Mutating a minibinder against a hemerythrin-like protein

The target is a hemerythrin-like metal-binding protein from Pseudomonadota.

Target sequence: MSYLSWSSDLDTGIDAIDKQHRRIVEYINQLEDARSQGDRALIGEVLEGLVDYTQSHFAFEEQMMEDAGYPLLRGHRRVHQLFIKQVGEYCRRFDAGEDVAEELLNLLQRWLFNHIRHDDAAYVDDVKANMQALERDEAGDGAKKEGWLARNLRRFFGRGH

Starting binder sequence: MSEWQQHARNSRDVFDRFGLLMEDLENSPGATLQAFLDLLAFVKARVDQMYDEAEQILREENQ

No experiment stands behind these structures or binding outcomes; all are computed predictions.

In the model, D24→T renders the binder far less sticky toward the target. In the parent sequence, D24 on helix 1 forms salt bridges with target R78 and K85 and rests against L82. The mutant cannot be placed reliably on the target. Threonine is neutral and a poor helix former, so it may both mismatch this basic patch and unsettle the helix.

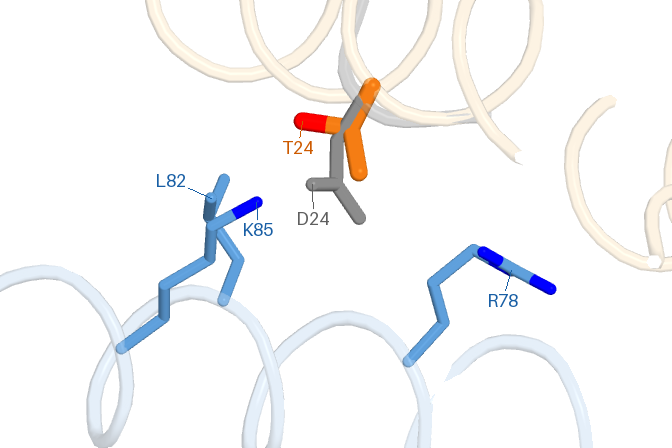
D24→T laid onto the parent's pose, with the old side chain gray, the new one orange, and target R78, L82 and K85 blue. The close-ups each come from a single predicted structure, whose polar contacts are dashed; a bond that most other predictions lack is treated as absent in the text.

What L21→F and Q49→I together do to predicted binding is weaken it greatly. Binder L21, on helix 1, nestles against target R78, V79 and L82, while Q49, on helix 2, hydrogen-bonds to the backbone of target H118. No dependable complex emerges for the mutant. Phenylalanine may crowd its site, and isoleucine's side chain cannot hydrogen-bond, but either mutation could be responsible.

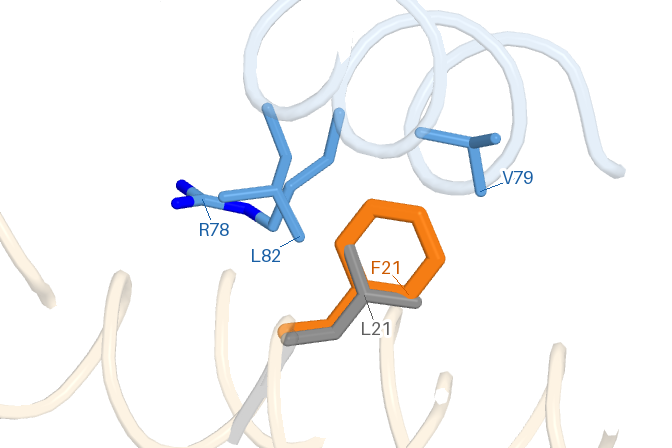
L21→F laid onto the parent's pose, beside target R78, V79 and L82.

The pair N10→Q and F42→R is worth a look, because it is predicted to impair binding severely. Binder N10, on helix 1, has no lasting partner, whereas F42, on helix 2, lies against target G75, H76, V79 and D119. The mutant's position is uncertain. Replacing a well-packed ring with a flexible, charged chain seems the likelier cause, though the pair does not isolate it.

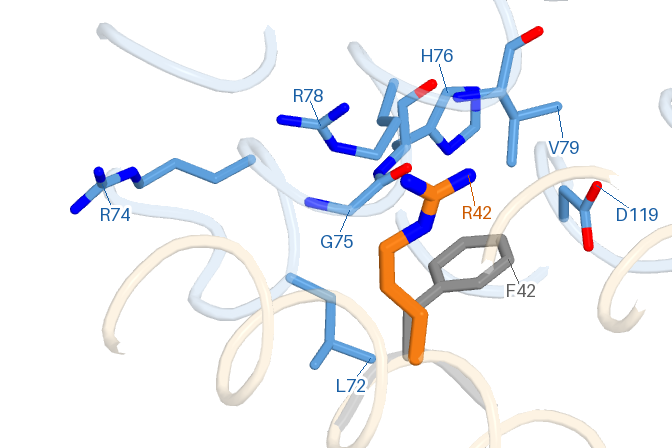
F42→R laid onto the parent's pose, among target residues including G75, H76, V79 and D119.

If A35→W is tested, it should come out behind the parent sequence. Alanine at this helix 2 position only grazes target R78, and tryptophan makes fuller contact with it. Aromatic rings often stack well on arginine, so the contacts do not explain the loss. Touching more of the target need not improve a design.

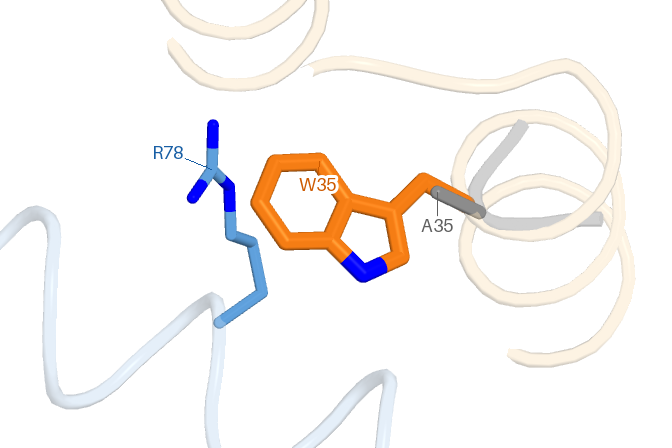
A35→W beside target R78.

As modelled, F18→Y leaves the binder about as sticky toward the target as before. Phenylalanine here on helix 1 makes no consistent contact, and tyrosine just reaches target D119. Meanwhile, binder R46 takes over from Q49 in hydrogen-bonding to the backbone of target H118. This looks like an even trade, and the parent sequence keeps F18.

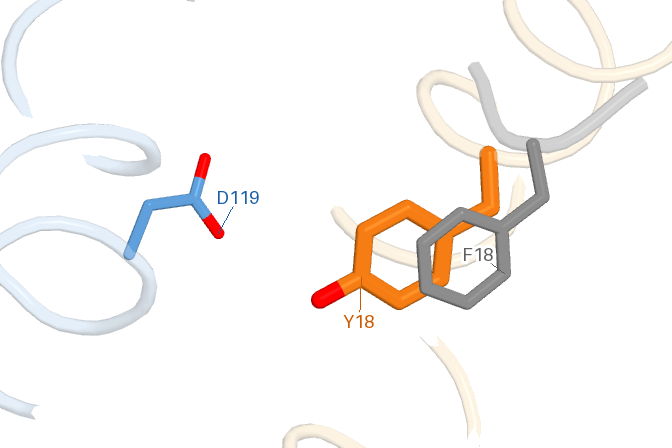
F18→Y beside target D119.

What L21→V does to predicted binding is leave it roughly as is. The smaller valine still meets target R78, V79 and L82. Binder N10 and R17 gain contacts with target N114, as does binder V14 with target H118, but target R78 loses its salt bridge to D24 and its packing with L39. These shifts may cancel, and the mutation is not carried forward.

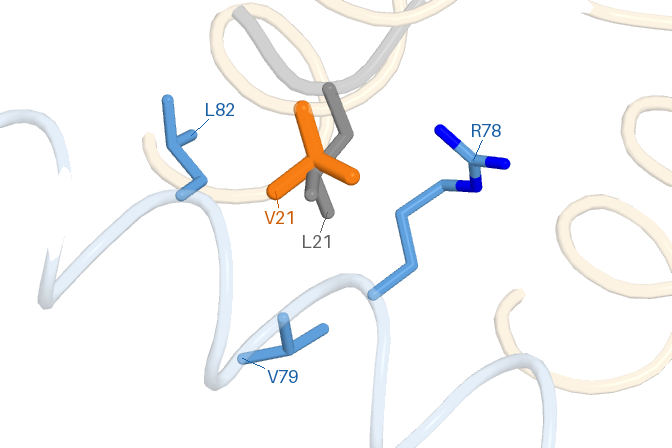
L21→V beside target R78, V79 and L82.

Q34→N with E53→M deserves a look, because it sharply impairs computed binding. Both sit on helix 2, where Q34 has no regular contact with the target and E53 hydrogen-bonds to target H118. The mutant has no trustworthy bound arrangement. Methionine would be a poor substitute in that bond, but the contacts do not account for so large a loss or show which mutation causes it.

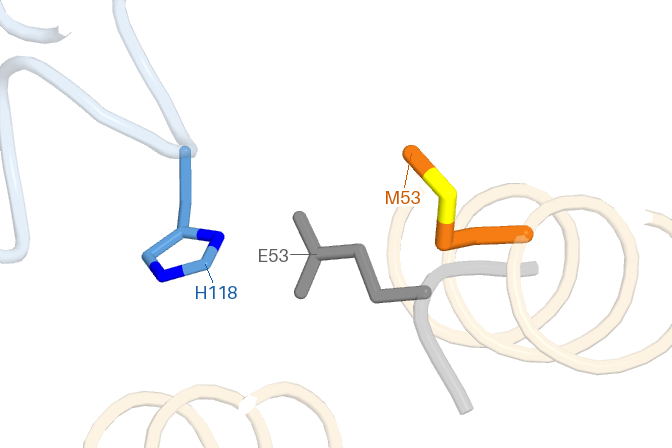
E53→M beside target H118.

If A35→M and F42→L are tested together, they should come out far behind the parent sequence. Binder A35 lies at the fringe of target R78, and F42 covers the target patch around G75 and V79. Where the mutant would sit is unclear. Leucine is hydrophobic but lacks the ring's broad face, and methionine adds bulk at position 35; either could contribute.

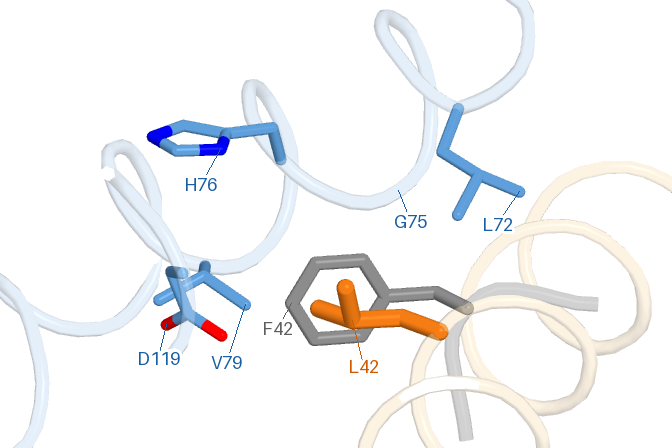
F42→L among target L72, G75, H76, V79 and D119.

In the prediction, A41→E makes the binder neither noticeably more nor less sticky. Alanine on helix 2 merely brushes target L72, while the longer glutamate leans against it. Leucine offers nothing to pair with a negative charge, which may be why the added contact brings no clear benefit. The parent sequence retains A41.

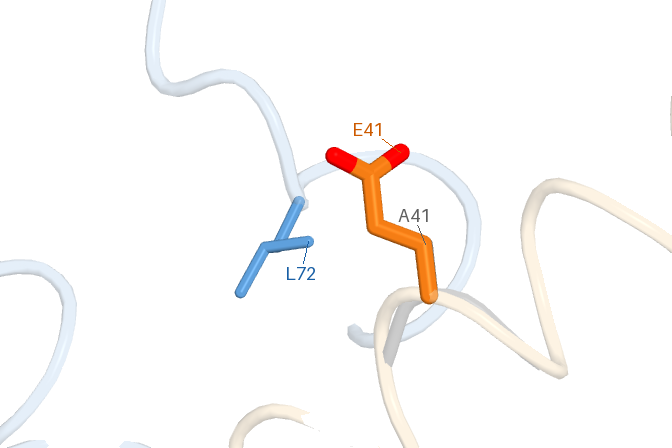
A41→E beside target L72.

What F42→D does to expected binding is weaken it drastically. The binder loses the ring that lies against target G75, H76, V79 and D119, and the model finds no convincing placement for the mutant. This single mutation shows that position 42 matters in its own right. Aspartate probably leaves the patch uncovered while bringing a negative charge near target D119.

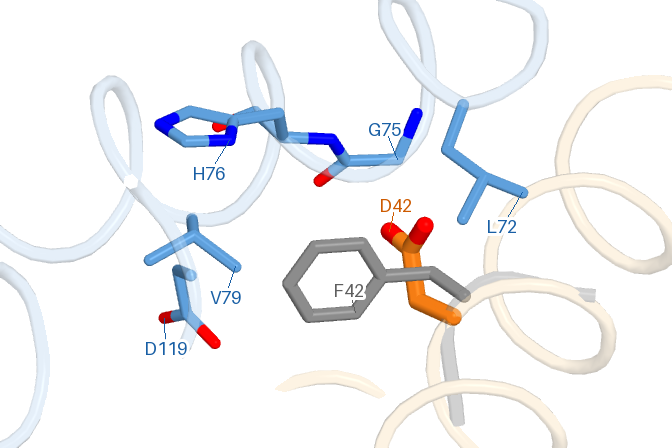
F42→D laid onto the parent's pose, among target L72, G75, H76, V79 and D119.

R46→D is worth a look, because it greatly impairs predicted binding. Arginine reaches from helix 2 to lie along target H118 and form a salt bridge with D119. The mutant's contacts cannot be read reliably. Aspartate is probably too short to preserve the packing, and reversing the charge would turn attraction to D119 into repulsion.

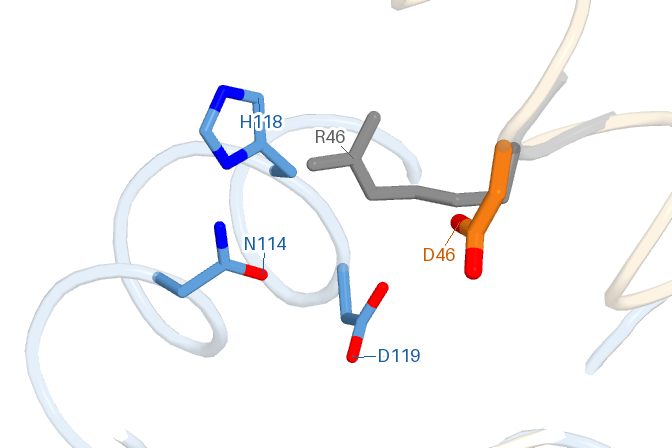
R46→D laid onto the parent's pose, beside target N114, H118 and D119.

If F42→Y and E53→R are tested together, they should come out about level with the parent sequence. Tyrosine preserves the ring's contacts with target G75, H76, V79 and D119 and adds a hydrogen bond to D119. Binder position 53 loses its bond to target H118, and binder R17 its bond to target N114. Either those bonds are dispensable or the new one compensates. Neither mutation is kept.

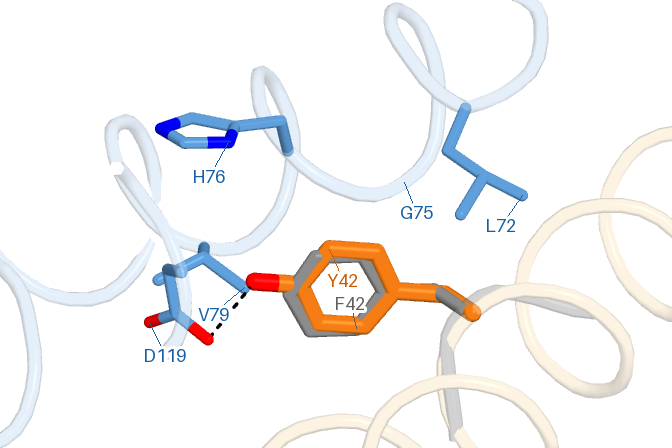
F42→Y among target L72, G75, H76, V79 and D119.

In the model, D38→A renders the binder less sticky toward the target. Alanine on helix 2 still touches target R74 but cannot make aspartate's salt bridge with it, and binder L39 loses contact with target R78. Since the packing against R74 survives, the charge is probably what makes D38 useful.

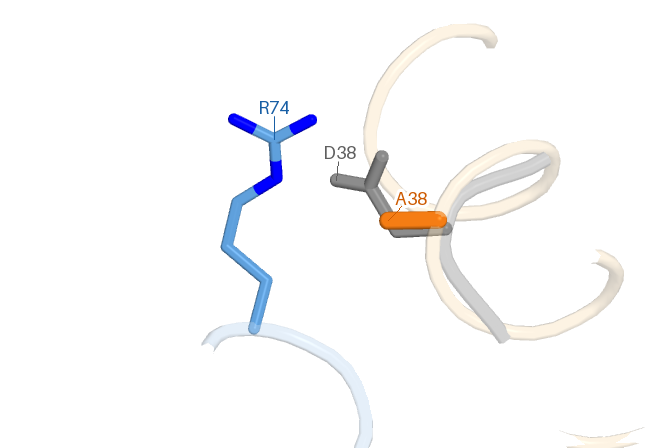
D38→A beside target R74.

What R17→F does to predicted binding is strengthen it greatly. Arginine at this helix 1 position hydrogen-bonds to target N114, whereas phenylalanine settles against target V79, L82 and W111. Covering these nonpolar side chains shields them from water, which is plausibly worth much more than a hydrogen bond that water could also supply. This mutant becomes the parent sequence.

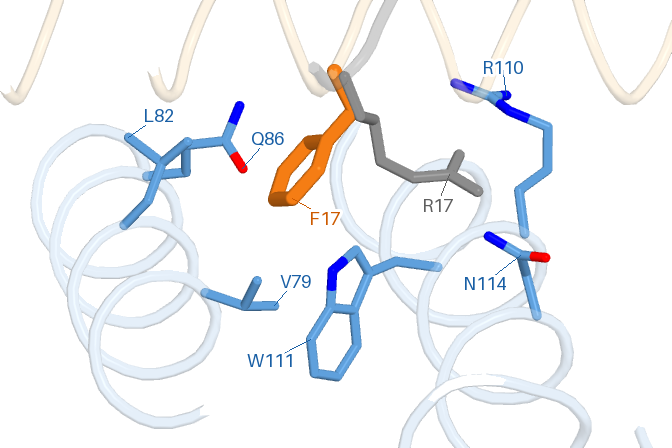
R17→F among target V79, L82, Q86, R110, W111 and N114.

V14→M with F18→Y merits a look, because it improves computed binding. On helix 1, V14 scarcely reaches target N114, but methionine extends across N114 and H118. Position 18, previously unengaged, now hydrogen-bonds to target D119. Elsewhere, binder N10, F17 and R46 gain contacts with target N114, F83 and D119, respectively. Binder R46 gives up hydrogen bonds to N114 and H118, and L39 parts from target R78.

F18→Y alone made little difference earlier, but that was before F17 arrived, so the gain cannot be assigned to methionine alone. Both mutations enter the parent sequence.

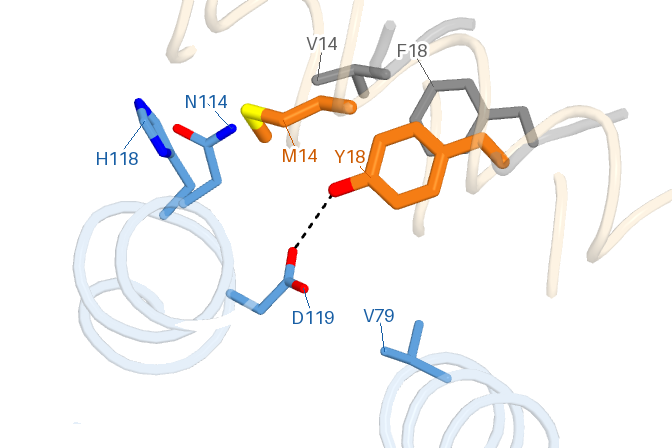
V14→M and F18→Y beside target V79, N114, H118 and D119.

If Y18→N and Q49→Y are tested together, they should fall behind the parent sequence. The short asparagine loses the hydrogen bond to target D119. Tyrosine at position 49 still rests on target H118 but lacks glutamine's bond to its backbone. Binder F17 also shifts from target V79, L82 and F83 toward R110 and N114. Any of these changes could explain the decline, and neither mutation is retained.

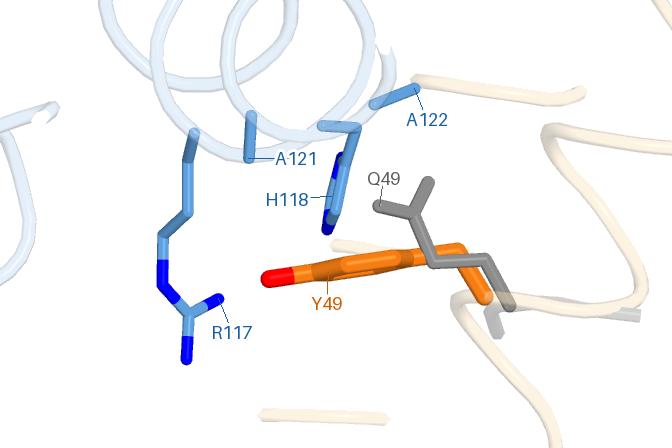
Q49→Y beside target R117, H118, A121 and A122.

Modelled in the current parent sequence, L21→V renders the binder stickier toward the target. Valine keeps leucine's contacts with target R78, V79 and L82. Binder Y18 now reaches target V79 and binder L25 meets target R78, although R46 loses its salt bridge to target D119. The smaller side chain may let its neighbors settle closer. The same mutation was neutral earlier, so its value appears to depend on the surrounding residues. It is kept.

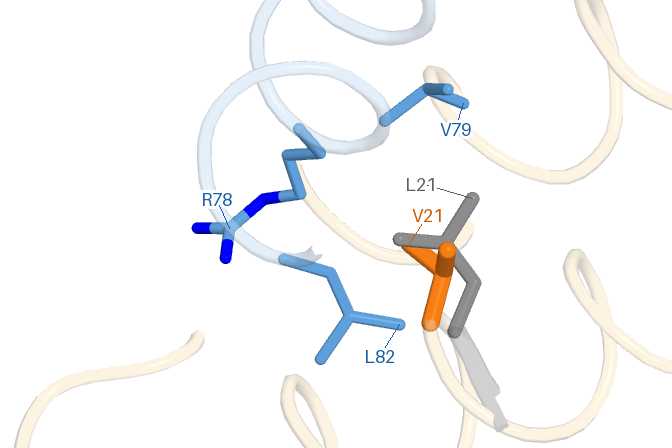
L21→V beside target R78, V79 and L82.

The best design overall carries V14→M, R17→F, F18→Y and L21→V. Its interface is modelled with confidence, and it is predicted to bind far better than the starting binder.

Final binder sequence: MSEWQQHARNSRDMFDFYGLVMEDLENSPGATLQAFLDLLAFVKARVDQMYDEAEQILREENQ

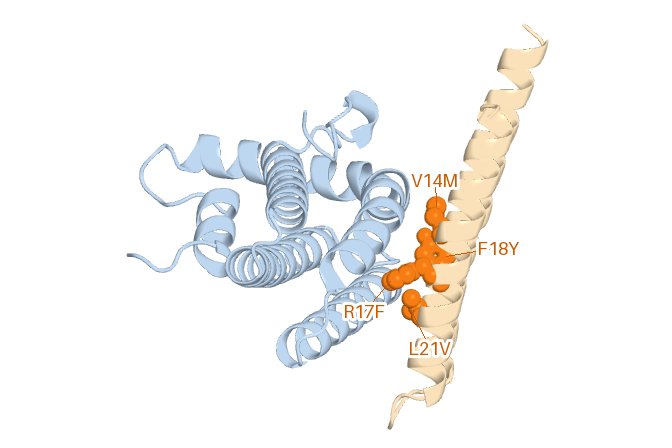
The whole final complex, with the target pale blue, the binder pale orange, and side chains that differ from the start as orange spheres.

On binder helix 1, the predictions favor nonpolar coverage of target V79, L82, F83 and W111, above all by phenylalanine at position 17. With that ring present, they favor methionine at 14 and tyrosine at 18 as a pair, reaching target N114, H118 and D119, and then a compact valine at 21. Aspartate suits position 24, near target R78 and K85.

On helix 2, they favor an aromatic ring at 42 against target G75, H76 and V79, an acidic side chain at 38 facing target R74, and arginine at 46 along target H118 and D119, even without its salt bridge. Binder Q49 and E53 supply hydrogen bonds to target H118, though no mutant isolates their value.

The predictions argue against aspartate at 42 or 46 near target D119, against removing the negative charge at 24 or 38, and against tryptophan's bulk at 35. What they favor overall is a close hydrophobic fit in the middle of the site, with acidic side chains meeting the target's basic residues around it.